# Fitting a nanobody to a bacterial GIY-YIG domain protein

A protein surface that mixes aromatic rings with charged groups poses a chemical problem: a binder has to cover the rings without stranding the charges away from water. The target here, a bacterial GIY-YIG domain-containing protein, offers such a surface to a 122-residue nanobody.

Target sequence: MWFYVYILKLNNGKHYVGCTANLKERYSRHSKGHVPATRAHLPLKLIWCCSFPDRYKAYEFERYLKSGSGRAFAARHLYKAS

Starting nanobody: QVQLVESGGGLVQAGGSLRLSCAASGFTGPIQLIAWFRRAPGKEREFVAAILITKDFEFYTDSVKGRFTISRDHAKNTVSLQMNSLRPEDTAVYYCAALVFRGGKLSGLTYWGQGTRVTVSA

Predicted starting complex, target first:
Amino acid sequence: MWFYVYILKLNNGKHYVGCTANLKERYSRHSKGHVPATRAHLPLKLIWCCSFPDRYKAYEFERYLKSGSGRAFAARHLYKAS
Amino acid sequence: QVQLVESGGGLVQAGGSLRLSCAASGFTGPIQLIAWFRRAPGKEREFVAAILITKDFEFYTDSVKGRFTISRDHAKNTVSLQMNSLRPEDTAVYYCAALVFRGGKLSGLTYWGQGTRVTVSA
């Protein structure tokens, strides 16, 4: 079973990092304004994701990407096309 | 001197396999993460797979999940990328990169290898 860590670009120019077992369903909820953390900043776009074979590893990487070091890594190497 | 050296690239038929290796040497600080990136002709460099060294966490871009496996050999201080079920769209120069965090600073240092070419023929 695969677990996803993903990055959204919000309409305010900021980024949102999340973790889910069902990326298509979760992204649909974000896009429809059904997620409180992001609904004030629609439209939004999925700009990057990756897959983990383990839920706890995905959770730890989500925490890393939310840190200052993780944000810098992601901006330089993961989603620079934005 | 800090050095990352990739090996294992080559020409292979679609459906075939290759194993890439990345040998790291000369690092004076702890390596936090080793990753594989690739650059296809006419495209920007993209993330492929990584392993978080301190936690032994591996993760993959969605297009390679289930086909590629990143692993670490602690005895040799190498990281390998086993690439199975190769497709023509996997054709690229594959680069090894190491991210080293310094003293709690947010700006990590990234070191790159010279790359190894992988060609997958139809």

All structures are computed, and every effect on binding is estimated from those models rather than measured. Numbering runs sequentially along each chain, not by an antibody scheme. Each step mutates the parent, the best binder so far, which initially has no reliable placement on the target.

## Step 1: F57M and L99M

The binder with F57M and L99M is predicted to bind about as avidly as the parent. These flexible methionines, in the binding loops CDR2 and CDR3, leave its placement unresolved and are not kept.

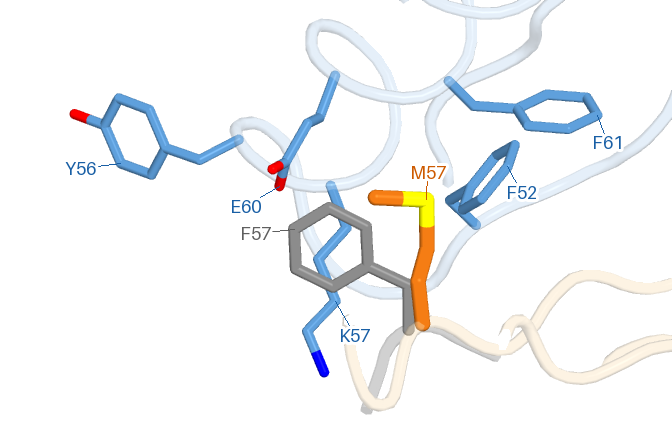
F57M near target F52, K57, E60 and F61, with the old side chain gray, the new orange and target residues blue. Dashes in these pictures mark polar contacts in a single prediction; the text goes by what most predictions agree on, which may be fewer bonds.

## Step 2: F101Y and G108N

In the model, F101Y with G108N seems inconsequential for binding. The more polar CDR3 still finds no definite site, so the parent stays.

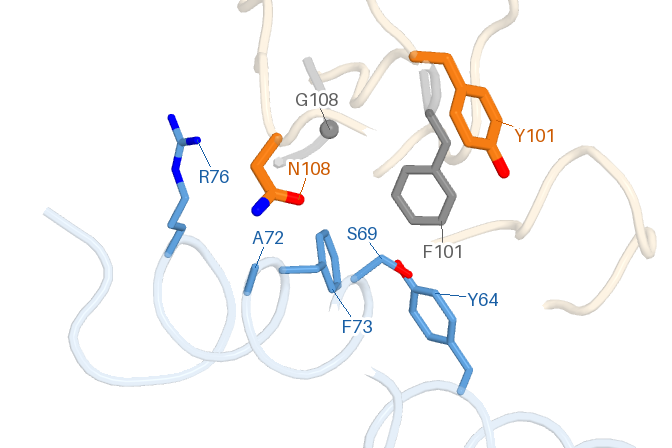
F101Y and G108N with target Y64, F73 and R76.

## Step 3: F57Y and E58R

With F57Y and E58R, predicted affinity decreases relative to the parent. Neither design docks convincingly, so contacts cannot explain why.

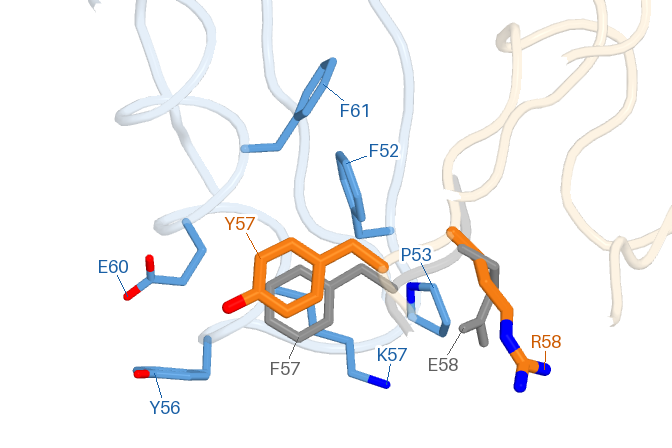
F57Y and E58R with target F52, P53, K57 and E60.

## Step 4: F57I and F101R

The binder with F57I and F101R is expected to bind more avidly, and becomes the parent. An interface emerges, with I57 in CDR2 lying against target F52, K57 and E60, while R101 makes no lasting contact. This suggests that branched isoleucine fits the site, although the mutations are not tested separately.

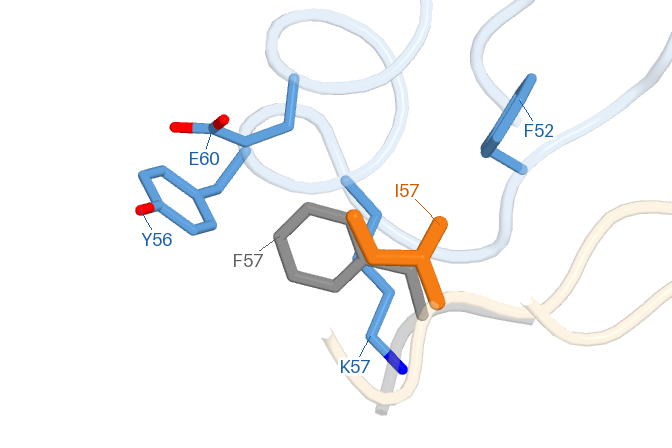
F57I with target F52, Y56, K57 and E60.

## Step 5: L33F and L99I

L33F with L99I appears to make little difference to predicted binding, and neither is kept. Both positions still touch target F73, and the larger F33 in CDR1 also reaches target F61 and Y64. Wider contact need not mean a better design.

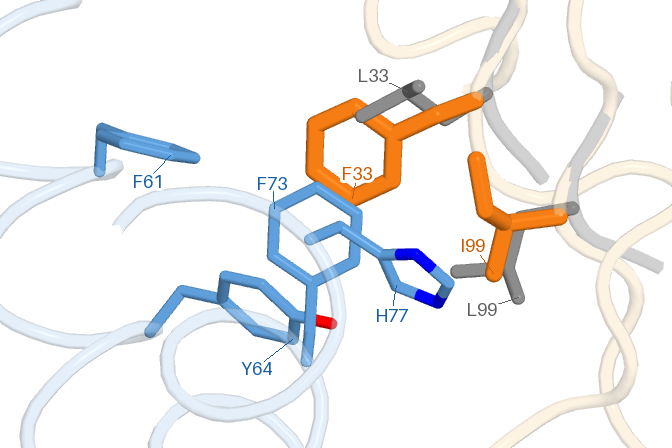
L33F and L99I with target F61, Y64, F73 and H77.

## Step 6: Q32F

With Q32F, computed affinity increases, and the mutation is carried forward. The CDR1 glutamine has no steady partner, whereas phenylalanine rests against target Y64, plausibly burying one ring against another. Binder L52 also gains contact with target F61.

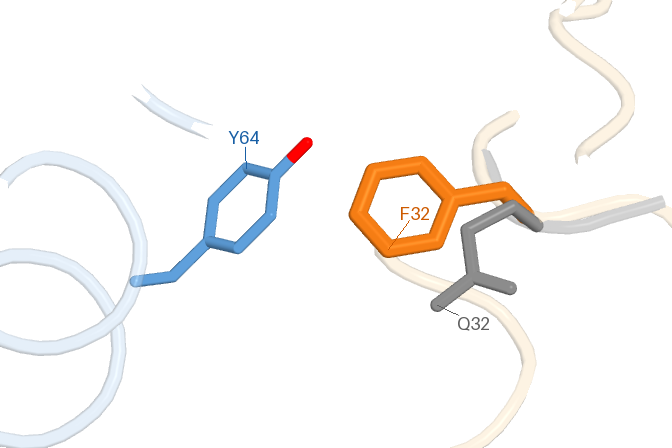
Q32F with target Y64.

## Step 7: F32L and E58A

The binder with F32L and E58A is predicted to bind far less avidly than the parent. Leucine loses target Y64. In CDR2, E58 touches target P53 and forms a salt bridge with target K57, but alanine only grazes target F52 and P53. Either loss could contribute.

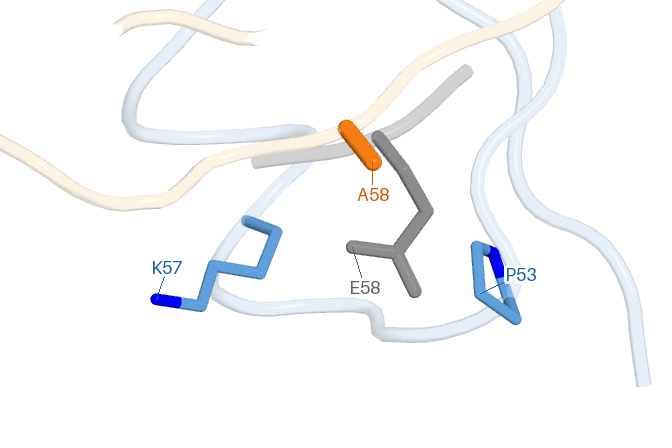
E58A with target P53 and K57.

## Step 8: F32M and L33I

Placed in the parent, F32M and L33I seem unfavorable to modelled binding. Methionine only brushes target Y64. I33 keeps target F73 and adds Y64, but apparently cannot replace the missing ring.

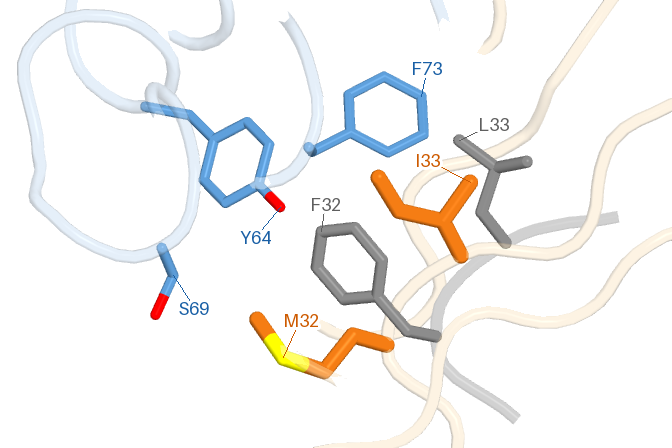
F32M and L33I with target Y64, S69 and F73.

## Step 9: F32L

With F32L alone, predicted affinity falls below the parent's. Contact with target Y64 disappears again, suggesting that hydrophobicity is insufficient without the ring's reach and flat face. The drop is smaller than in step 7, so E58A probably adds a cost there.

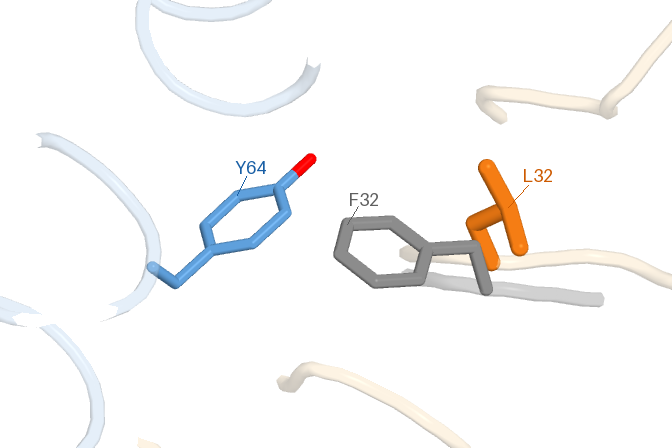
F32L with target Y64.

## Step 10: K55F and T110Q

The binder with K55F and T110Q is expected to bind much less avidly than the parent. Beforehand, K55 in CDR2 forms a salt bridge with target E60, and T110 in CDR3 hydrogen-bonds to target H77. Afterwards, no reliable complex emerges. Phenylalanine cannot pair with a charge, though either mutation may be responsible.

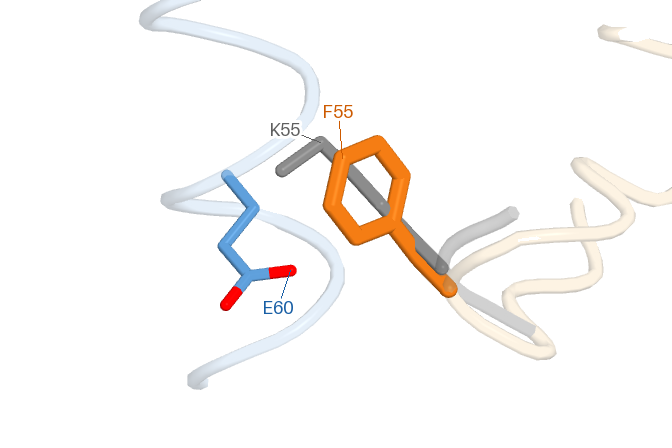
K55F with target E60.

## Step 11: L52N and L106G

L52N with L106G looks strongly unfavorable to predicted binding. In the parent, L52 in CDR2 meets target F61, and L106 in CDR3 meets target S69. Asparagine is polar and glycine lacks a side chain, so lost nonpolar packing may be why the placement becomes uncertain.

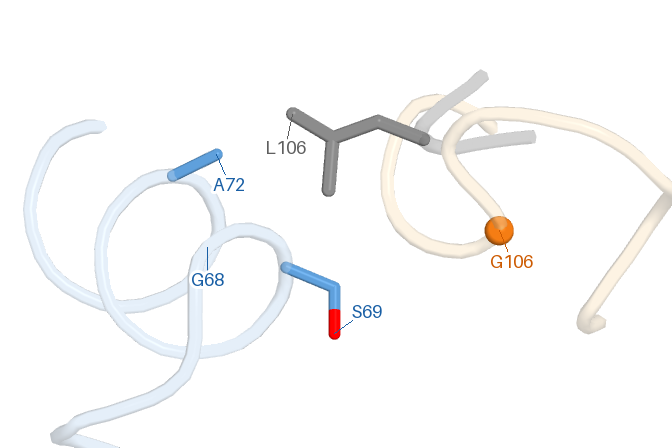
L106G with target G68, S69 and A72.

## Step 12: I57F and E58T

With I57F and E58T, computed affinity drops far below the parent's. The CDR2 contacts around target F52, P53, K57 and E60 give way to an unresolved complex. This fits a preference for isoleucine over the original ring, although E58T clouds the comparison.

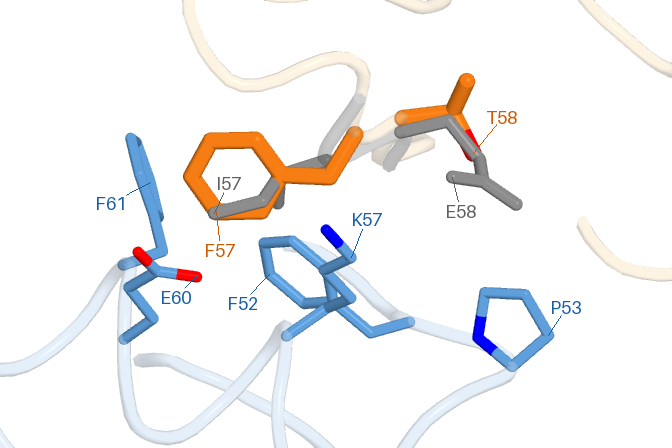
I57F and E58T with target F52, P53, K57 and E60.

## Step 13: F32L and F59W

The binder with F32L and F59W should, by prediction, bind far less avidly than the parent, and it no longer docks reliably. The parent's F59, in CDR2, nestles against target C50, F52 and F61. Since F32L alone costs less, tryptophan may be too bulky here.

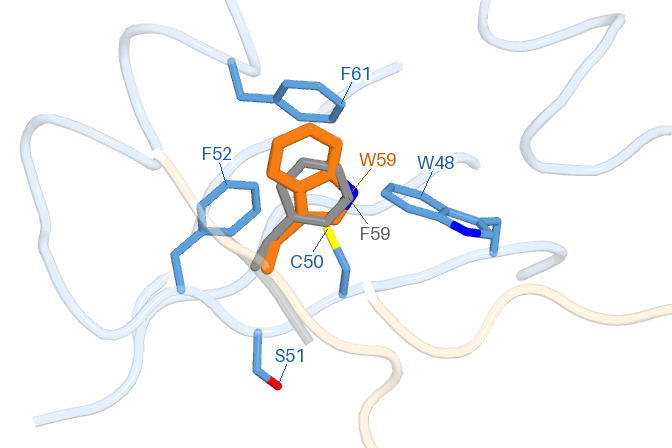
F59W with target W48, C50, F52 and F61.

## Step 14: I57L and F59R

In the model, I57L with F59R seems highly unfavorable to binding and leaves no dependable placement. Both original residues press on target F52. Putting arginine's charge into this nonpolar patch is a likely cost, and leucine's different branching may add to it.

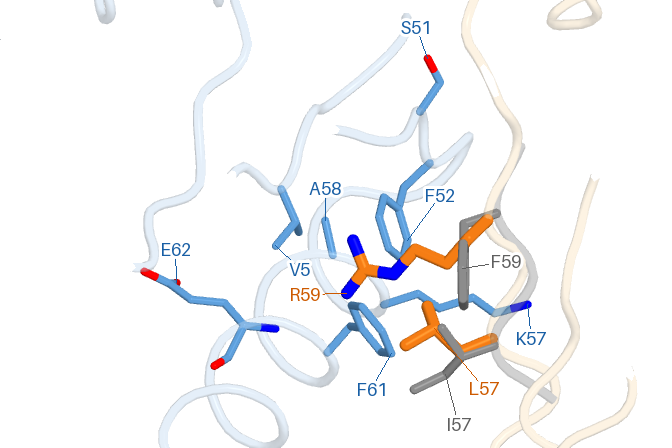
I57L and F59R, overlaid on the parent's pose, with target F52, K57 and F61.

## Step 15: K55D

With K55D, predicted affinity decreases sharply relative to the parent. The salt bridge to target E60 is replaced by two neighboring negative charges. This single mutation points to charge pairing as the role of binder position 55.

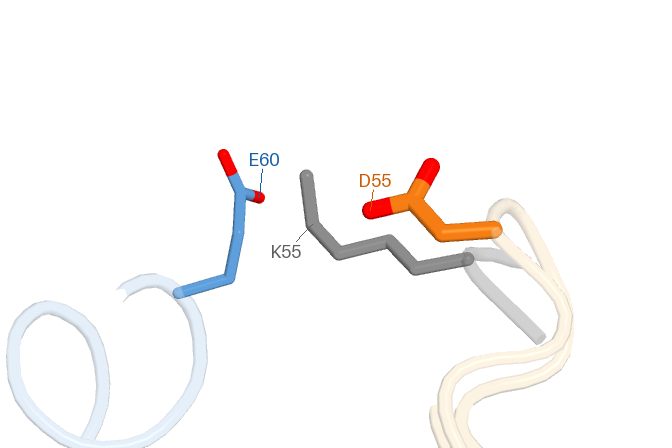
K55D with target E60.

## Step 16: F32K and E58A

The binder with F32K and E58A is expected to bind far less avidly than the parent. It gives up the ring against target Y64 and the glutamate beside target P53 and K57. Its placement is too uncertain to interpret new contacts.

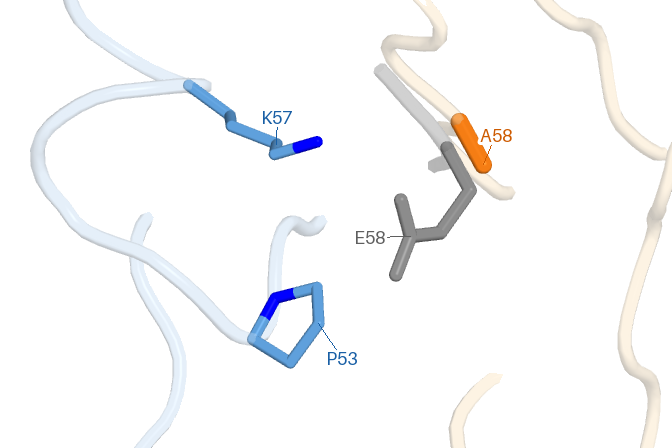
E58A with target P53 and K57.

## Step 17: L33F

On its own, L33F appears unfavorable to computed binding. Either side chain touches target F73, but the ring lacks the wider contacts seen in step 5. It may compete for room with its neighbor F32, absent from that earlier variant, which also carries L99I.

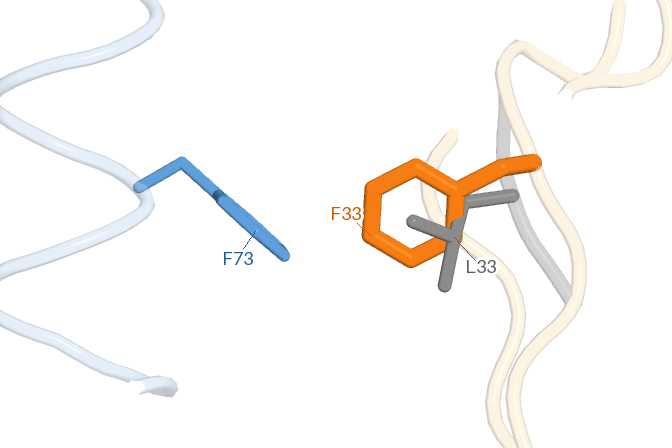
L33F with target F73.

## Step 18: E58K and R102K

With E58K and R102K, predicted affinity rises, and both join the parent. K58 loses the salt bridge to target K57 and only skims target S51, F52 and P53, while position 102 has no steady contact before or after. Nearby, binder K55 replaces D56 in a backbone hydrogen bond to target K57, and binder I57 reaches target F61. CDR2 may therefore settle more snugly, but neither mutation's own contacts explain the gain.

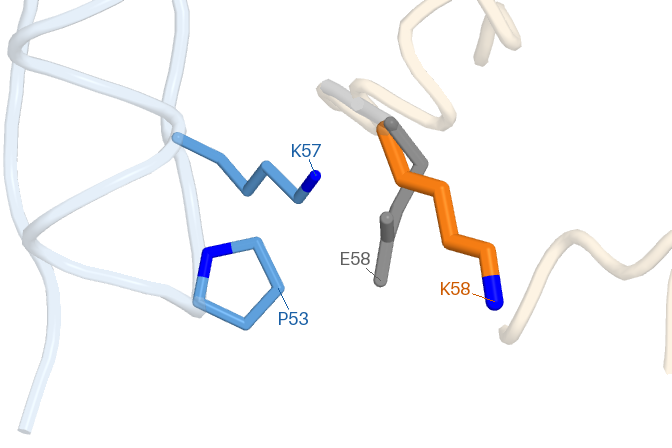
E58K with target P53 and K57.

## Step 19: I57T

The binder with I57T is predicted to bind much less avidly than the parent. Threonine keeps target F52 and K57 but loses E60 and F61, and binder F32 and L52 also shed contacts. Threonine branches like isoleucine, so its smaller size and polar hydroxyl are the likely problems.

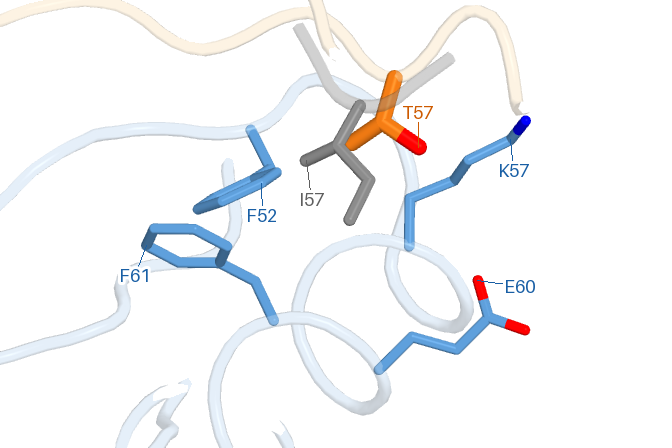
I57T with target F52, K57, E60 and F61.

## The resulting design

The best design comes from step 18 and carries Q32F, F57I, E58K, F101R and R102K. Its predicted binding is far better than the start's, with moderate confidence in the interface.

Final sequence: QVQLVESGGGLVQAGGSLRLSCAASGFTGPIFLIAWFRRAPGKEREFVAAILITKDIKFYTDSVKGRFTISRDHAKNTVSLQMNSLRPEDTAVYYCAALVRKGGKLSGLTYWGQGTRVTVSA

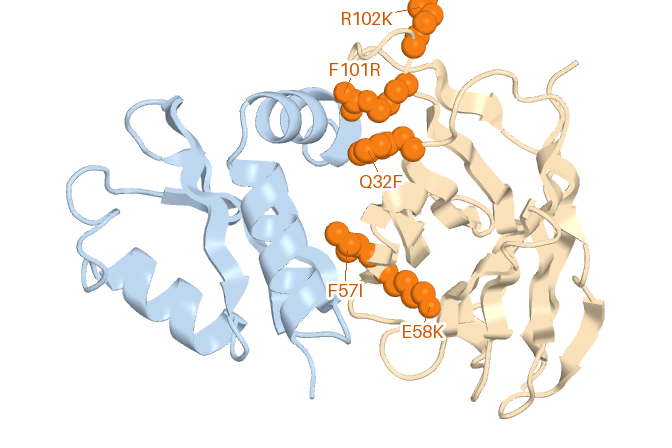
The final complex, with the target pale blue, the binder pale orange and the mutated side chains as orange spheres.

## What this target wants

The predictions favor closely fitted nonpolar side chains over the target's aromatic surface. Binder position 32 suits a ring against target Y64 and F73, while isoleucine at 57 and phenylalanine at 59 cover target F52 and F61. Leucines at 33, 52, 99 and 106 extend the packing, and positive K55 complements target E60. The binder's framework residues Y60, D62 and K65 add hydrogen bonds, though their importance is untested.

The models disfavor a negative charge at binder position 55, a small polar residue at 57, nonaromatic replacements at 32 and a second ring beside it at 33. Paired mutations also caution against extra bulk or charge at 59, alanine at 58, and removing the leucines at 52 and 106 together. The salt bridge from position 58, however, appears dispensable.